# Design review: a minibinder against an oxidoreductase FAD/NAD(P)-binding domain

The starting design was a 93-residue minibinder that laid its β-sheet against an oxidoreductase FAD/NAD(P)-binding domain-containing protein from Actinomycetes.

Target sequence, possibly one domain of the protein: MADELPSGAEVEVRGPLGNWFVWRSEQTEPVLLVAGGSGFVPLAAMIRAHREAASRSPFHLLYSVRTPDDVWYRDHLADGDSCLDVRIVYTRQAPPGSTRAPGRLTPDDLDASAAGLQPNSPIYVCGPTGFVESAGDLLLDLGRDPATIRTERFG

Starting design: QIWEVRIKEGDVVVYLIPDAEGKKVYIYVLADDMEVYEVDLTDDEVKSIDITVLGFKLKFTFEPDLENGFALVKLSVNGKDAMAEPIKLLLNQ

A model of the two together, with the target as the first chain:
């Protein structure tokens, strides 16, 4: 209960986070956003910035969650934004009718979402440590330039 | 820059994220769902916002210092100060 706290002690504050984890509206390259769980939040902030700038650069979001109930920002992701391509994958339970078996990200998932990228396209990966390490390794195995891959641990 | 605030062992998680121009801060409140609030930081007036989530009453207070490019952020939970030190939220950086 919040009323049981010593003065100023019950919240945990972490920051600043993600200083180099930045997209700017002058960039025109296609971008890949790879989110695991709560790592979606800083990527949602990028999507918001992209929309506010009226940018036409293609954004691709690969969003990994446990179950359909864990999908955040659902209405905003479903807005029919022609510059935002969204793929949601599920690690524990997929919606009825899904053709992808539940599980962690695979090389095929990343390869499909990366299909429209350029060699210099930025890739932003955000999520729990294991998610970030796995996605990063898969991207390197797929031949992506390490200099284009930015990662941040969230969750 | 992003700041994370965890309340009651993560029952509620809040992210503070300034916009690209440093004129607003977005407050992402995560519990069962994610809700987003915004606070205007275009002048030096103190701003506050009250947010109720999972029975917690959160009050964020923003004290802008636009000349120096930041805002101090304080939080109370259920009417009690929750932070030992304010967050120094950098704007435009």
């Amino acid at each position: 209960m919040a009323d049981e706290l010593p003065s100023g002690a019950e919240v945990e504050v972490r920051g600043p986070l993600g200083n180099w984890f930045v997209w700017r509206s002058e960039q025109t390259e296609p971008v890949l956003l790879v989110a695991g769980g709560s790592g979606f939040v800083p990527l949602a902030a990028m999507i918001r910035a992209h929309r506010e700038a009226a940018s036409r650069s293609p954004f691709h979001l690969l969003y990994s969650v446990r179950t359909p109930d864990d999908v955040w920002y659902r209405d905003h992701l479903a807005d029919g934004d022609s510059c935002l391509d969204v793929r949601i994958v599920y690690t524990r339970q997929a919606p009825p009718g899904s053709t992808r078996a539940p599980g962690r990200l695979t090389p095929d998932d990343l390869d499909a979402s990366a299909a429209g990228l350029q060699p210099n396209s930025p890739i932003y990966v955000c999520g729990p440590t294991g998610f970030v390490e796995s996605a990063g390794d898969l991207l390197l195995d797929l031949g992506r330039d390490p200099a284009t891959i930015r990662t941040e641990r969230f969750g | 820059q992003i700041w994370e605030v965890r309340i009651k062992e993560g029952d509620v998680v809040v992210y503070l994220i300034p916009d690209a121009e440093g004129k607003k801060v977005y407050i992402y409140v995560l519990a069962d769902d994610m809700e987003v609030y915004e606070v205007d930081l275009t002048d030096d007036e103190v701003k506050s916002i009250d947010i109720t989530v999972l029975g917690f009453k959160l009050k964020f207070t923003f004290e802008p210092d636009l000349e120096n490019g930041f805002a101090l952020v304080k939080l109370s939970v259920n009417g009690k100060d929750a932070m030992a030190e304010p967050i120094k939220l950098l704007l435009n950086q």

The binder's first strand paired with the target strand spanning Val11 to Arg14, and binder Ile2 extended the pairing to Leu17 in the following target loop. Across the sheet, binder Tyr15, Ile17, Tyr26, Tyr28 and Leu30 faced a helical surface made of target Val41, Ala45, Arg48 and Glu52. Binder Met34 rested on target Trp72 and Tyr73.

All structures and outcomes here were inferred from computational predictions rather than measured.

## Trial 1: p.Met83Phe

The loop substitution p.Met83Phe was predicted to destabilize the complex greatly relative to the starting design. Binder Met83 had only grazed target Val13, yet with phenylalanine the binder could not be placed reliably. The rigid ring may have fitted poorly, though so light a contact hardly explained the loss. The starting design remained the current lead.

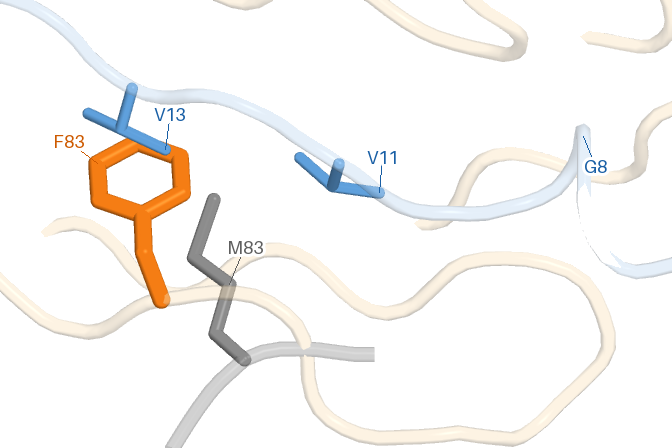
The p.Met83Phe site with target Gly8, Val11 and Val13, showing the old side chain in gray, the new one in orange and target residues in blue. Only one of the repeated predictions is pictured each time, with dashes for its possible hydrogen bonds; the text counts only contacts that most of the models share.

## Trial 2: p.Tyr26Asp

In strand 3, p.Tyr26Asp was predicted to stabilize the complex and was carried forward. The tyrosine had lain against target Arg48 and hydrogen-bonded to Glu52, whereas the aspartate formed a salt bridge with Arg48. Binder Lys24 also gained a salt bridge with target Glu52, despite approaching the positive Arg48, and binder Ile2 reached target Trp20. Complementary charge pairs probably suited this helix better than the aromatic ring had.

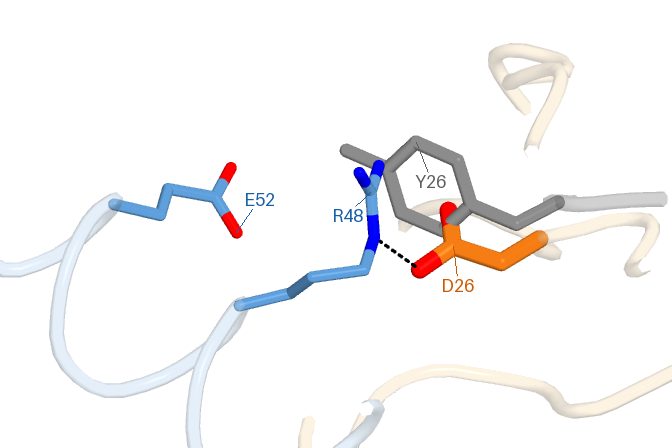
The p.Tyr26Asp site with target Arg48 and Glu52.

## Trial 3: p.Asp33Glu

Predicted stability was essentially unchanged by p.Asp33Glu, so the current lead stood. Binder Asp33 had hydrogen-bonded from a loop to the backbone of target Tyr73. Glutamate, one methylene longer, kept the charge but found no lasting partner, suggesting that this bond was dispensable.

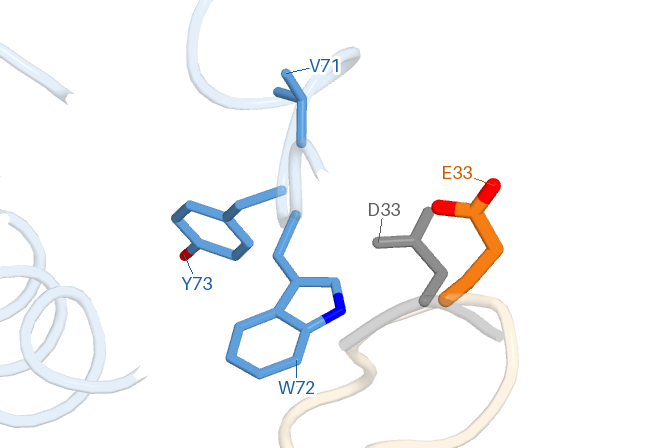
The p.Asp33Glu site with target Val71, Trp72 and Tyr73.

## Trial 4: p.Glu4Trp

With p.Glu4Trp in strand 1 came a large predicted destabilization, and the substitution was dropped. Binder Glu4 had engaged target Arg14 through a backbone hydrogen bond, packing and a salt bridge. Tryptophan kept the backbone bond and lay across target Glu12 and Arg14, but could not supply the charge.

Contacts from binder Ile2 to target Trp20 and from binder Phe56 to target Pro6 also disappeared. Both had been lost harmlessly in trial 3, which left the missing salt bridge as the likelier cause.

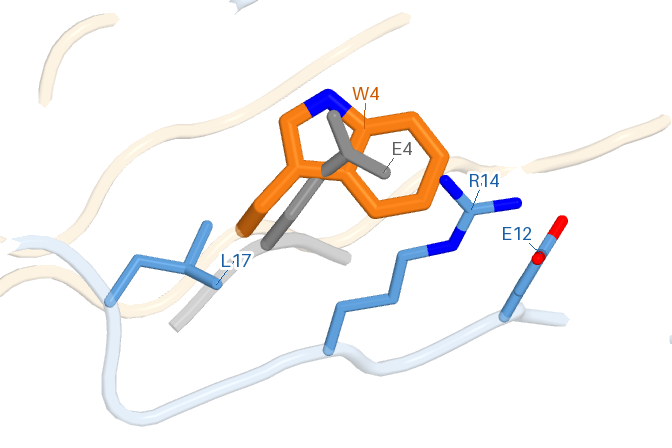
The p.Glu4Trp site with target Glu12, Arg14 and Leu17.

## Trial 5: p.Asp33Leu

The substitution p.Asp33Leu was predicted to destabilize the complex and was not kept. Like glutamate, leucine gave up the bond to the backbone of target Tyr73 and made no persistent contact, so that loss could not explain the difference between them. This binder loop may have preferred an acidic or polar side chain to an unpartnered hydrophobic one.

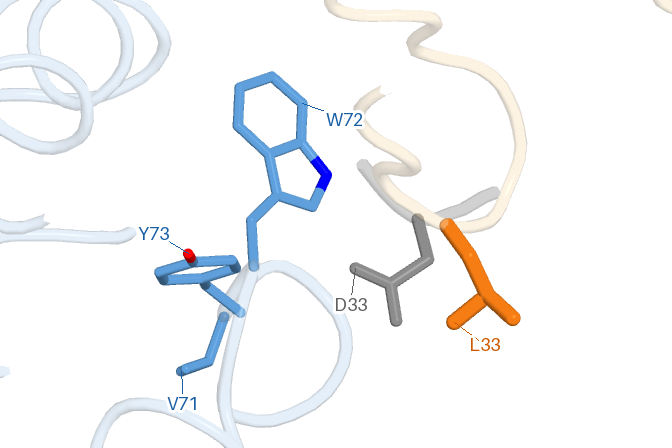
The p.Asp33Leu site with target Val71, Trp72 and Tyr73.

## Trial 6: p.Gln1Ala

At the binder's N-terminus, p.Gln1Ala made no appreciable difference to predicted stability, and glutamine stayed. Both residues rested against target Pro16, so the longer side chain and its amide apparently added little in this pose.

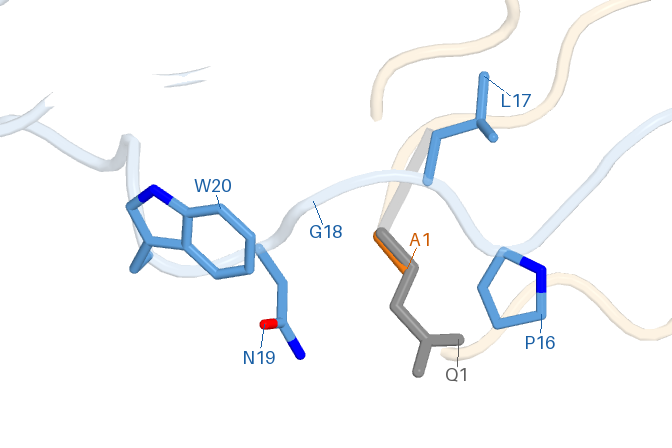
The p.Gln1Ala site with the target loop from Pro16 to Trp20.

## Trial 7: p.Tyr15Asp

The complex was predicted to be destabilized by p.Tyr15Asp in strand 2, which was set aside. Aspartate still touched target Val41 and Phe154, as tyrosine had, but placing a carboxylate against these nonpolar groups probably carried a cost for shedding water. Changes elsewhere may have contributed: binder Arg6 approached the like-charged target Arg14, and binder Glu4 lost its packing against that residue.

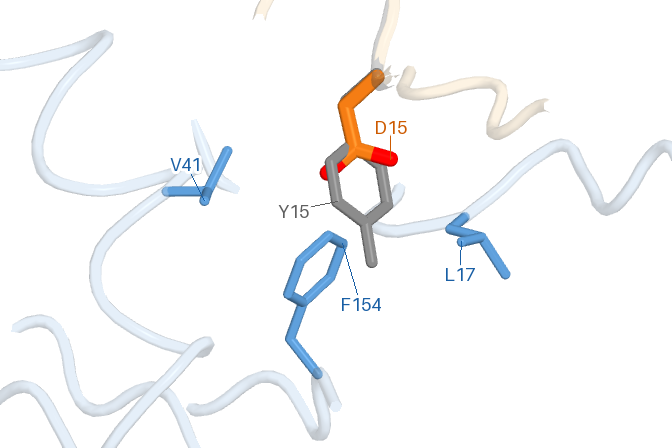
The p.Tyr15Asp site with target Leu17, Val41 and Phe154.

## Trial 8: p.Lys80Tyr

The loop substitution p.Lys80Tyr was predicted neither to stabilize nor to destabilize the complex, and was not adopted. Binder Lys80 had leaned on target Leu5, while tyrosine made no consistent contact. This touch near the target's N-terminus seemed to count for little.

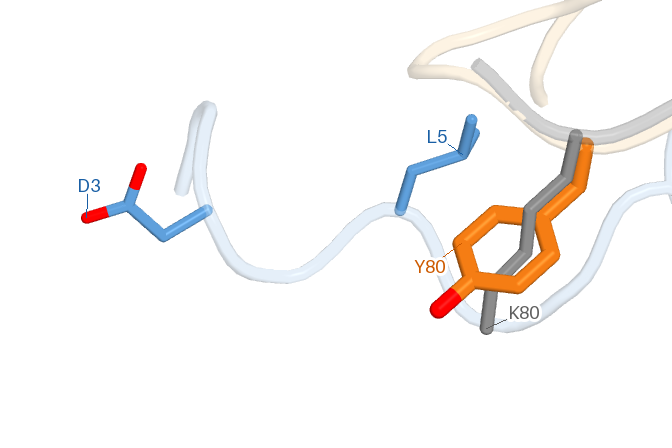
The p.Lys80Tyr site with target Asp3 and Leu5.

## Trial 9: p.Lys24Arg

In strand 3, p.Lys24Arg left predicted stability about level, and the current lead kept lysine. Either side chain formed a salt bridge with target Glu52 while sitting near target Arg48. A hydrogen bond gained between binder Tyr28 and that arginine brought no evident benefit.

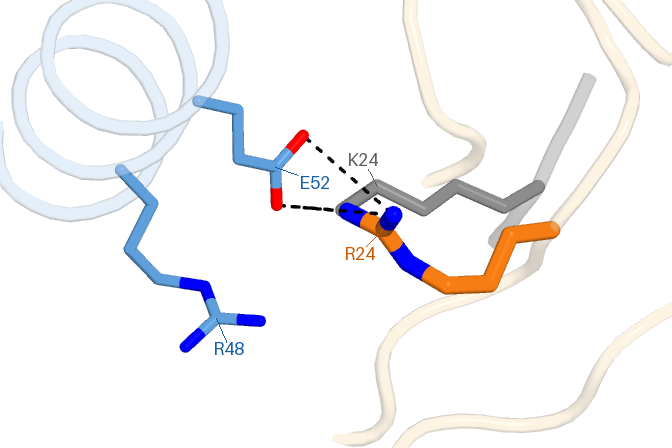
The p.Lys24Arg site with target Arg48 and Glu52.

## Trial 10: p.Asp19Pro

The prediction for p.Asp19Pro was neutral, and it was not carried forward. Proline removed a negative loop charge near target Glu52 and made no lasting contact itself. Neighbouring binder Ala20 and Glu21 reached target Arg24, and Glu21 also bonded to the backbone of target Ser25, while binder Ile2 left target Trp20. These changes were apparently minor or cancelled out.

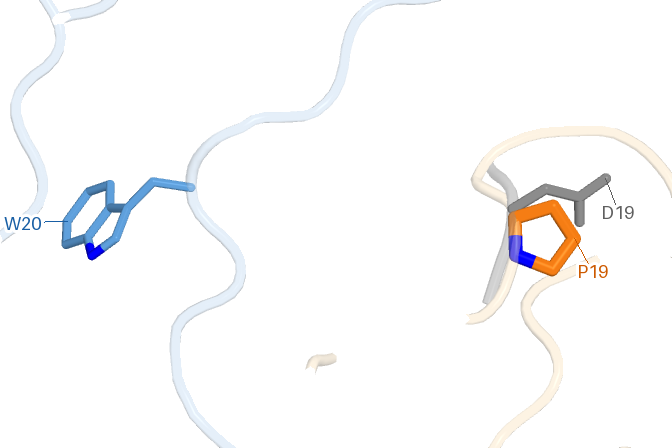
The p.Asp19Pro site with target Trp20.

## Trial 11: p.Lys80Ile

Destabilization was predicted for p.Lys80Ile, so lysine was retained. Isoleucine preserved the contact with target Leu5 that tyrosine had lost without penalty, so the cause probably lay elsewhere. Binder Ile87 came away from target Val13, which had not happened with tyrosine. A β-branched residue may have shifted the loop and disturbed that packing.

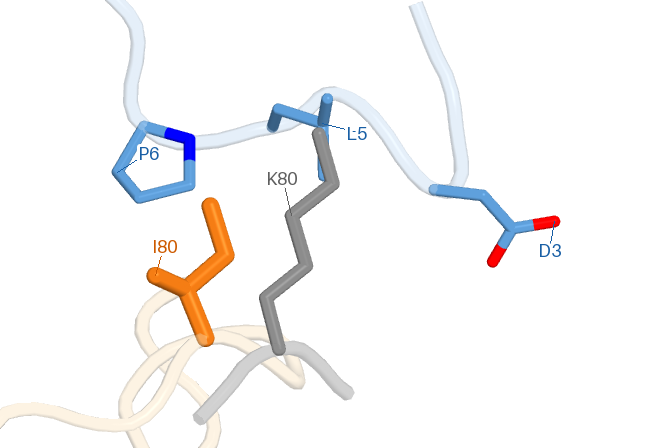
The p.Lys80Ile site with target Asp3, Leu5 and Pro6.

## Trial 12: p.Ile17Asp

The strand 2 substitution p.Ile17Asp was predicted to stabilize the complex, and it joined p.Tyr26Asp in the current lead. Isoleucine had touched target Ala45, whereas aspartate lay against target Trp20.

The binder's N-terminus also engaged the target loop more closely. The backbone of binder Gln1 hydrogen-bonded to target Asn19, and binder Ile2 gained a backbone bond to target Gly18 and packing against Asn19. Some contacts lapsed, including binder Gln1 with target Pro16 and binder Tyr15 with target Val41. The benefit plausibly came from this rearrangement, since the new carboxylate formed no salt bridge with the target.

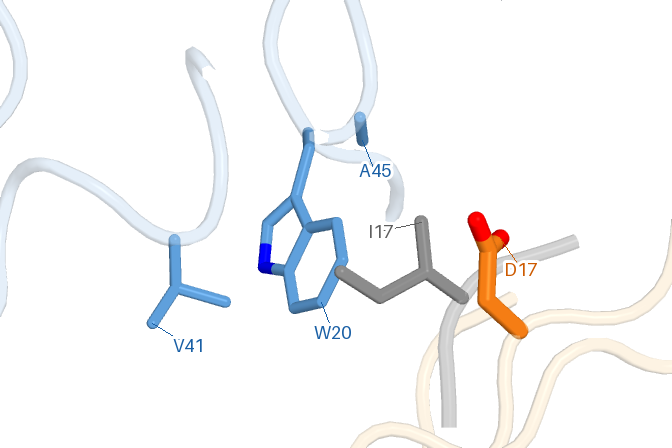
The p.Ile17Asp site with target Trp20, Val41 and Ala45.

## Trial 13: p.Val36Ala

In strand 4, p.Val36Ala was predicted to destabilize the complex severely and was discarded. Binder Val36 had sat against target Arg48, and the alanine variant had no dependable binding arrangement. Valine may have held the arginine near its acidic partners or supported the binder's sheet, since it favors strands more than alanine does. The prediction could not separate these explanations.

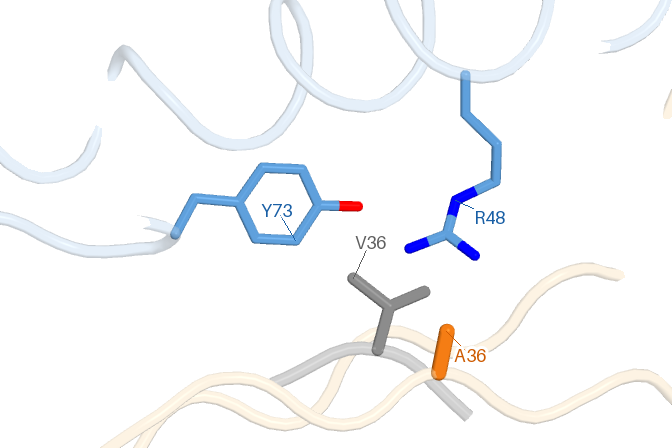
The p.Val36Ala site with target Arg48 and Tyr73.

## Trial 14: p.Lys8Gln

Predicted stability held steady with p.Lys8Gln, which was not retained. Both loop residues made a backbone-to-backbone hydrogen bond with target Glu10, and glutamine also bonded to that backbone through its side chain. Such a bond may gain little when it merely replaces one to water.

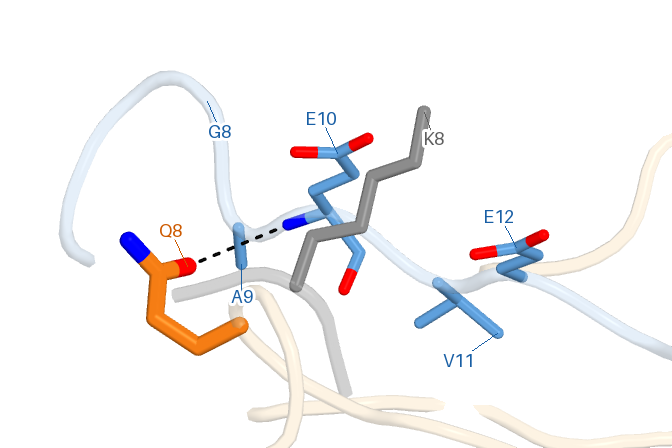
The p.Lys8Gln site with target Gly8 through Glu12.

## Trial 15: p.Asp32Asn

Removing a loop charge through p.Asp32Asn had little predicted effect, and the current lead stood. Binder residue 32 hydrogen-bonded to target Trp72 through its own backbone in both designs, which probably explained why acid and amide were interchangeable.

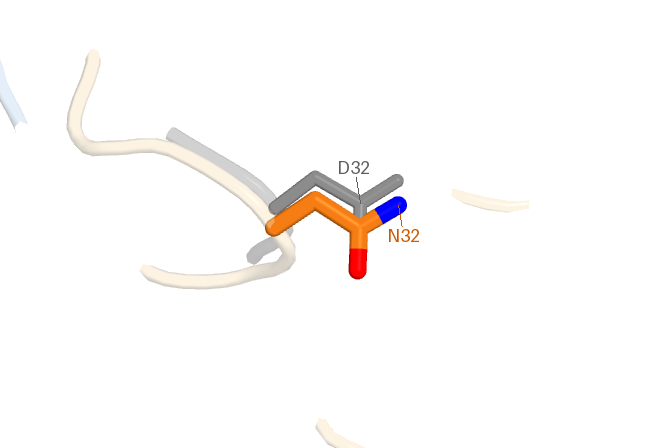
The p.Asp32Asn site, with no target residue near enough to be drawn.

## Trial 16: p.Ile2Ala

Near the N-terminus, p.Ile2Ala was predicted to destabilize the complex sharply and was rejected. Binder Ile2 had made backbone bonds to target Leu17 and Gly18 while nestling against Asn19 and Trp20. Alanine kept only the Leu17 bond. Binder Gln1 also lost target Asn19, and binder Tyr28 lost target Trp20. The larger hydrophobic side chain appeared to hold this part of the interface together, including bonds made by the backbone.

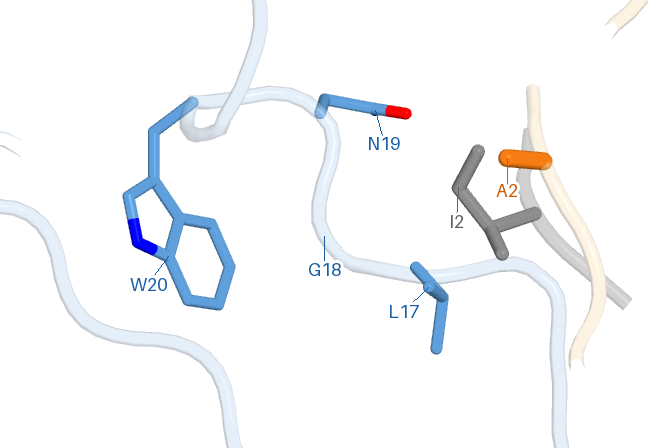
The p.Ile2Ala site with target Leu17, Gly18, Asn19 and Trp20.

## Trial 17: p.Glu38Asn

The complex was predicted to be about as stable with p.Glu38Asn in strand 4, and glutamate was kept. Binder Glu38 had formed a salt bridge with target Arg48 but also lay near the like-charged Glu52. Asparagine engaged neither, so the lost attraction and relieved repulsion may have balanced.

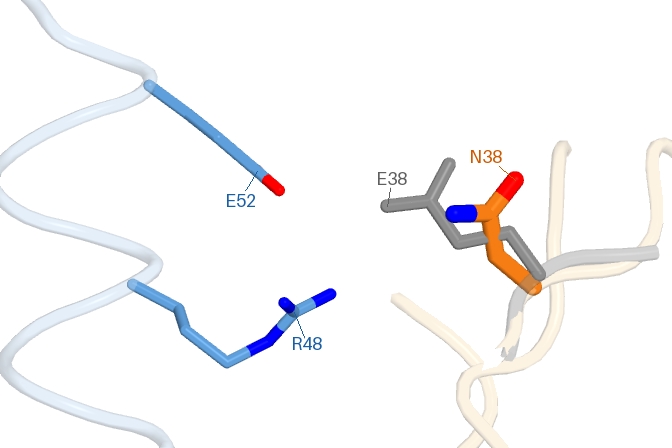
The p.Glu38Asn site with target Arg48 and Glu52.

## Trial 18: p.Leu30Ala

For p.Leu30Ala in strand 3, a large destabilization was predicted, and leucine stayed. Binder Leu30 had spanned target Val41 and Trp72, while alanine reached only Trp72. Binder Gln1 and Ile2 also lost their contacts with target Gly18 and Asn19. Underfilling the hydrophobic patch probably changed how the whole sheet sat.

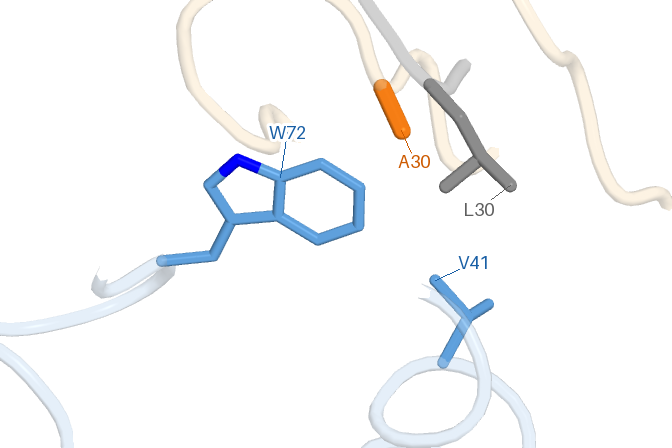
The p.Leu30Ala site with target Val41 and Trp72.

## The final design: p.Ile17Asp/p.Tyr26Asp

The best design carried p.Ile17Asp/p.Tyr26Asp. Its interface was modelled with confidence, and the pair was predicted to stabilize the complex greatly relative to the start.

Final sequence: QIWEVRIKEGDVVVYLDPDAEGKKVDIYVLADDMEVYEVDLTDDEVKSIDITVLGFKLKFTFEPDLENGFALVKLSVNGKDAMAEPIKLLLNQ

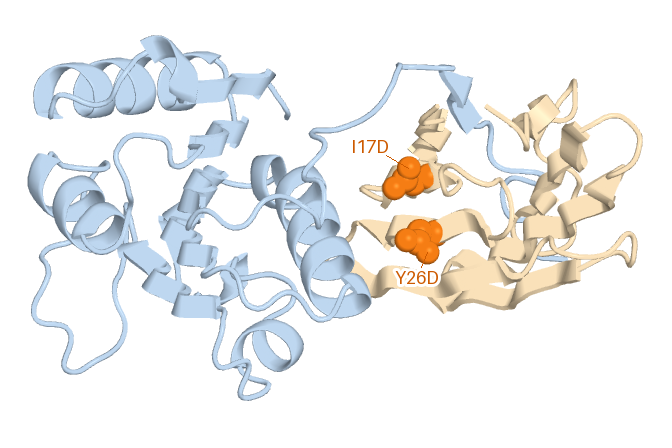
The whole final complex, with the target in pale blue, the binder in pale orange and the p.Ile17Asp/p.Tyr26Asp side chains as orange spheres.

## What the target wanted from a binder

Along the target's strand and adjoining loop, the predictions favored backbone pairing supported by a bulky hydrophobic residue at binder position 2 and an acid at position 4 facing target Arg14. Aspartate outperformed isoleucine at binder position 17, apparently by allowing a closer fit to that loop.

The helical surface called for two kinds of chemistry. Its nonpolar part, around target Val41 and nearby Trp72 and Phe154, favored binder Leu30 and the aromatic Tyr15. Its charged part favored binder Asp26 and the packing of Val36 against target Arg48, with either lysine or arginine at binder position 24 opposite target Glu52. Binder Trp3, Tyr28 and Met34 also made broad contacts but were never varied.

Binder positions 1, 8, 19, 32 and 38 tolerated the substitutions tried without benefiting from them. The predictions argued against trimming binder Ile2, Leu30 or Val36 to alanine, trading Glu4 for tryptophan, or placing aspartate at position 15. In the binder's loops, they disfavored leucine at 33, isoleucine at 80 and especially phenylalanine at 83.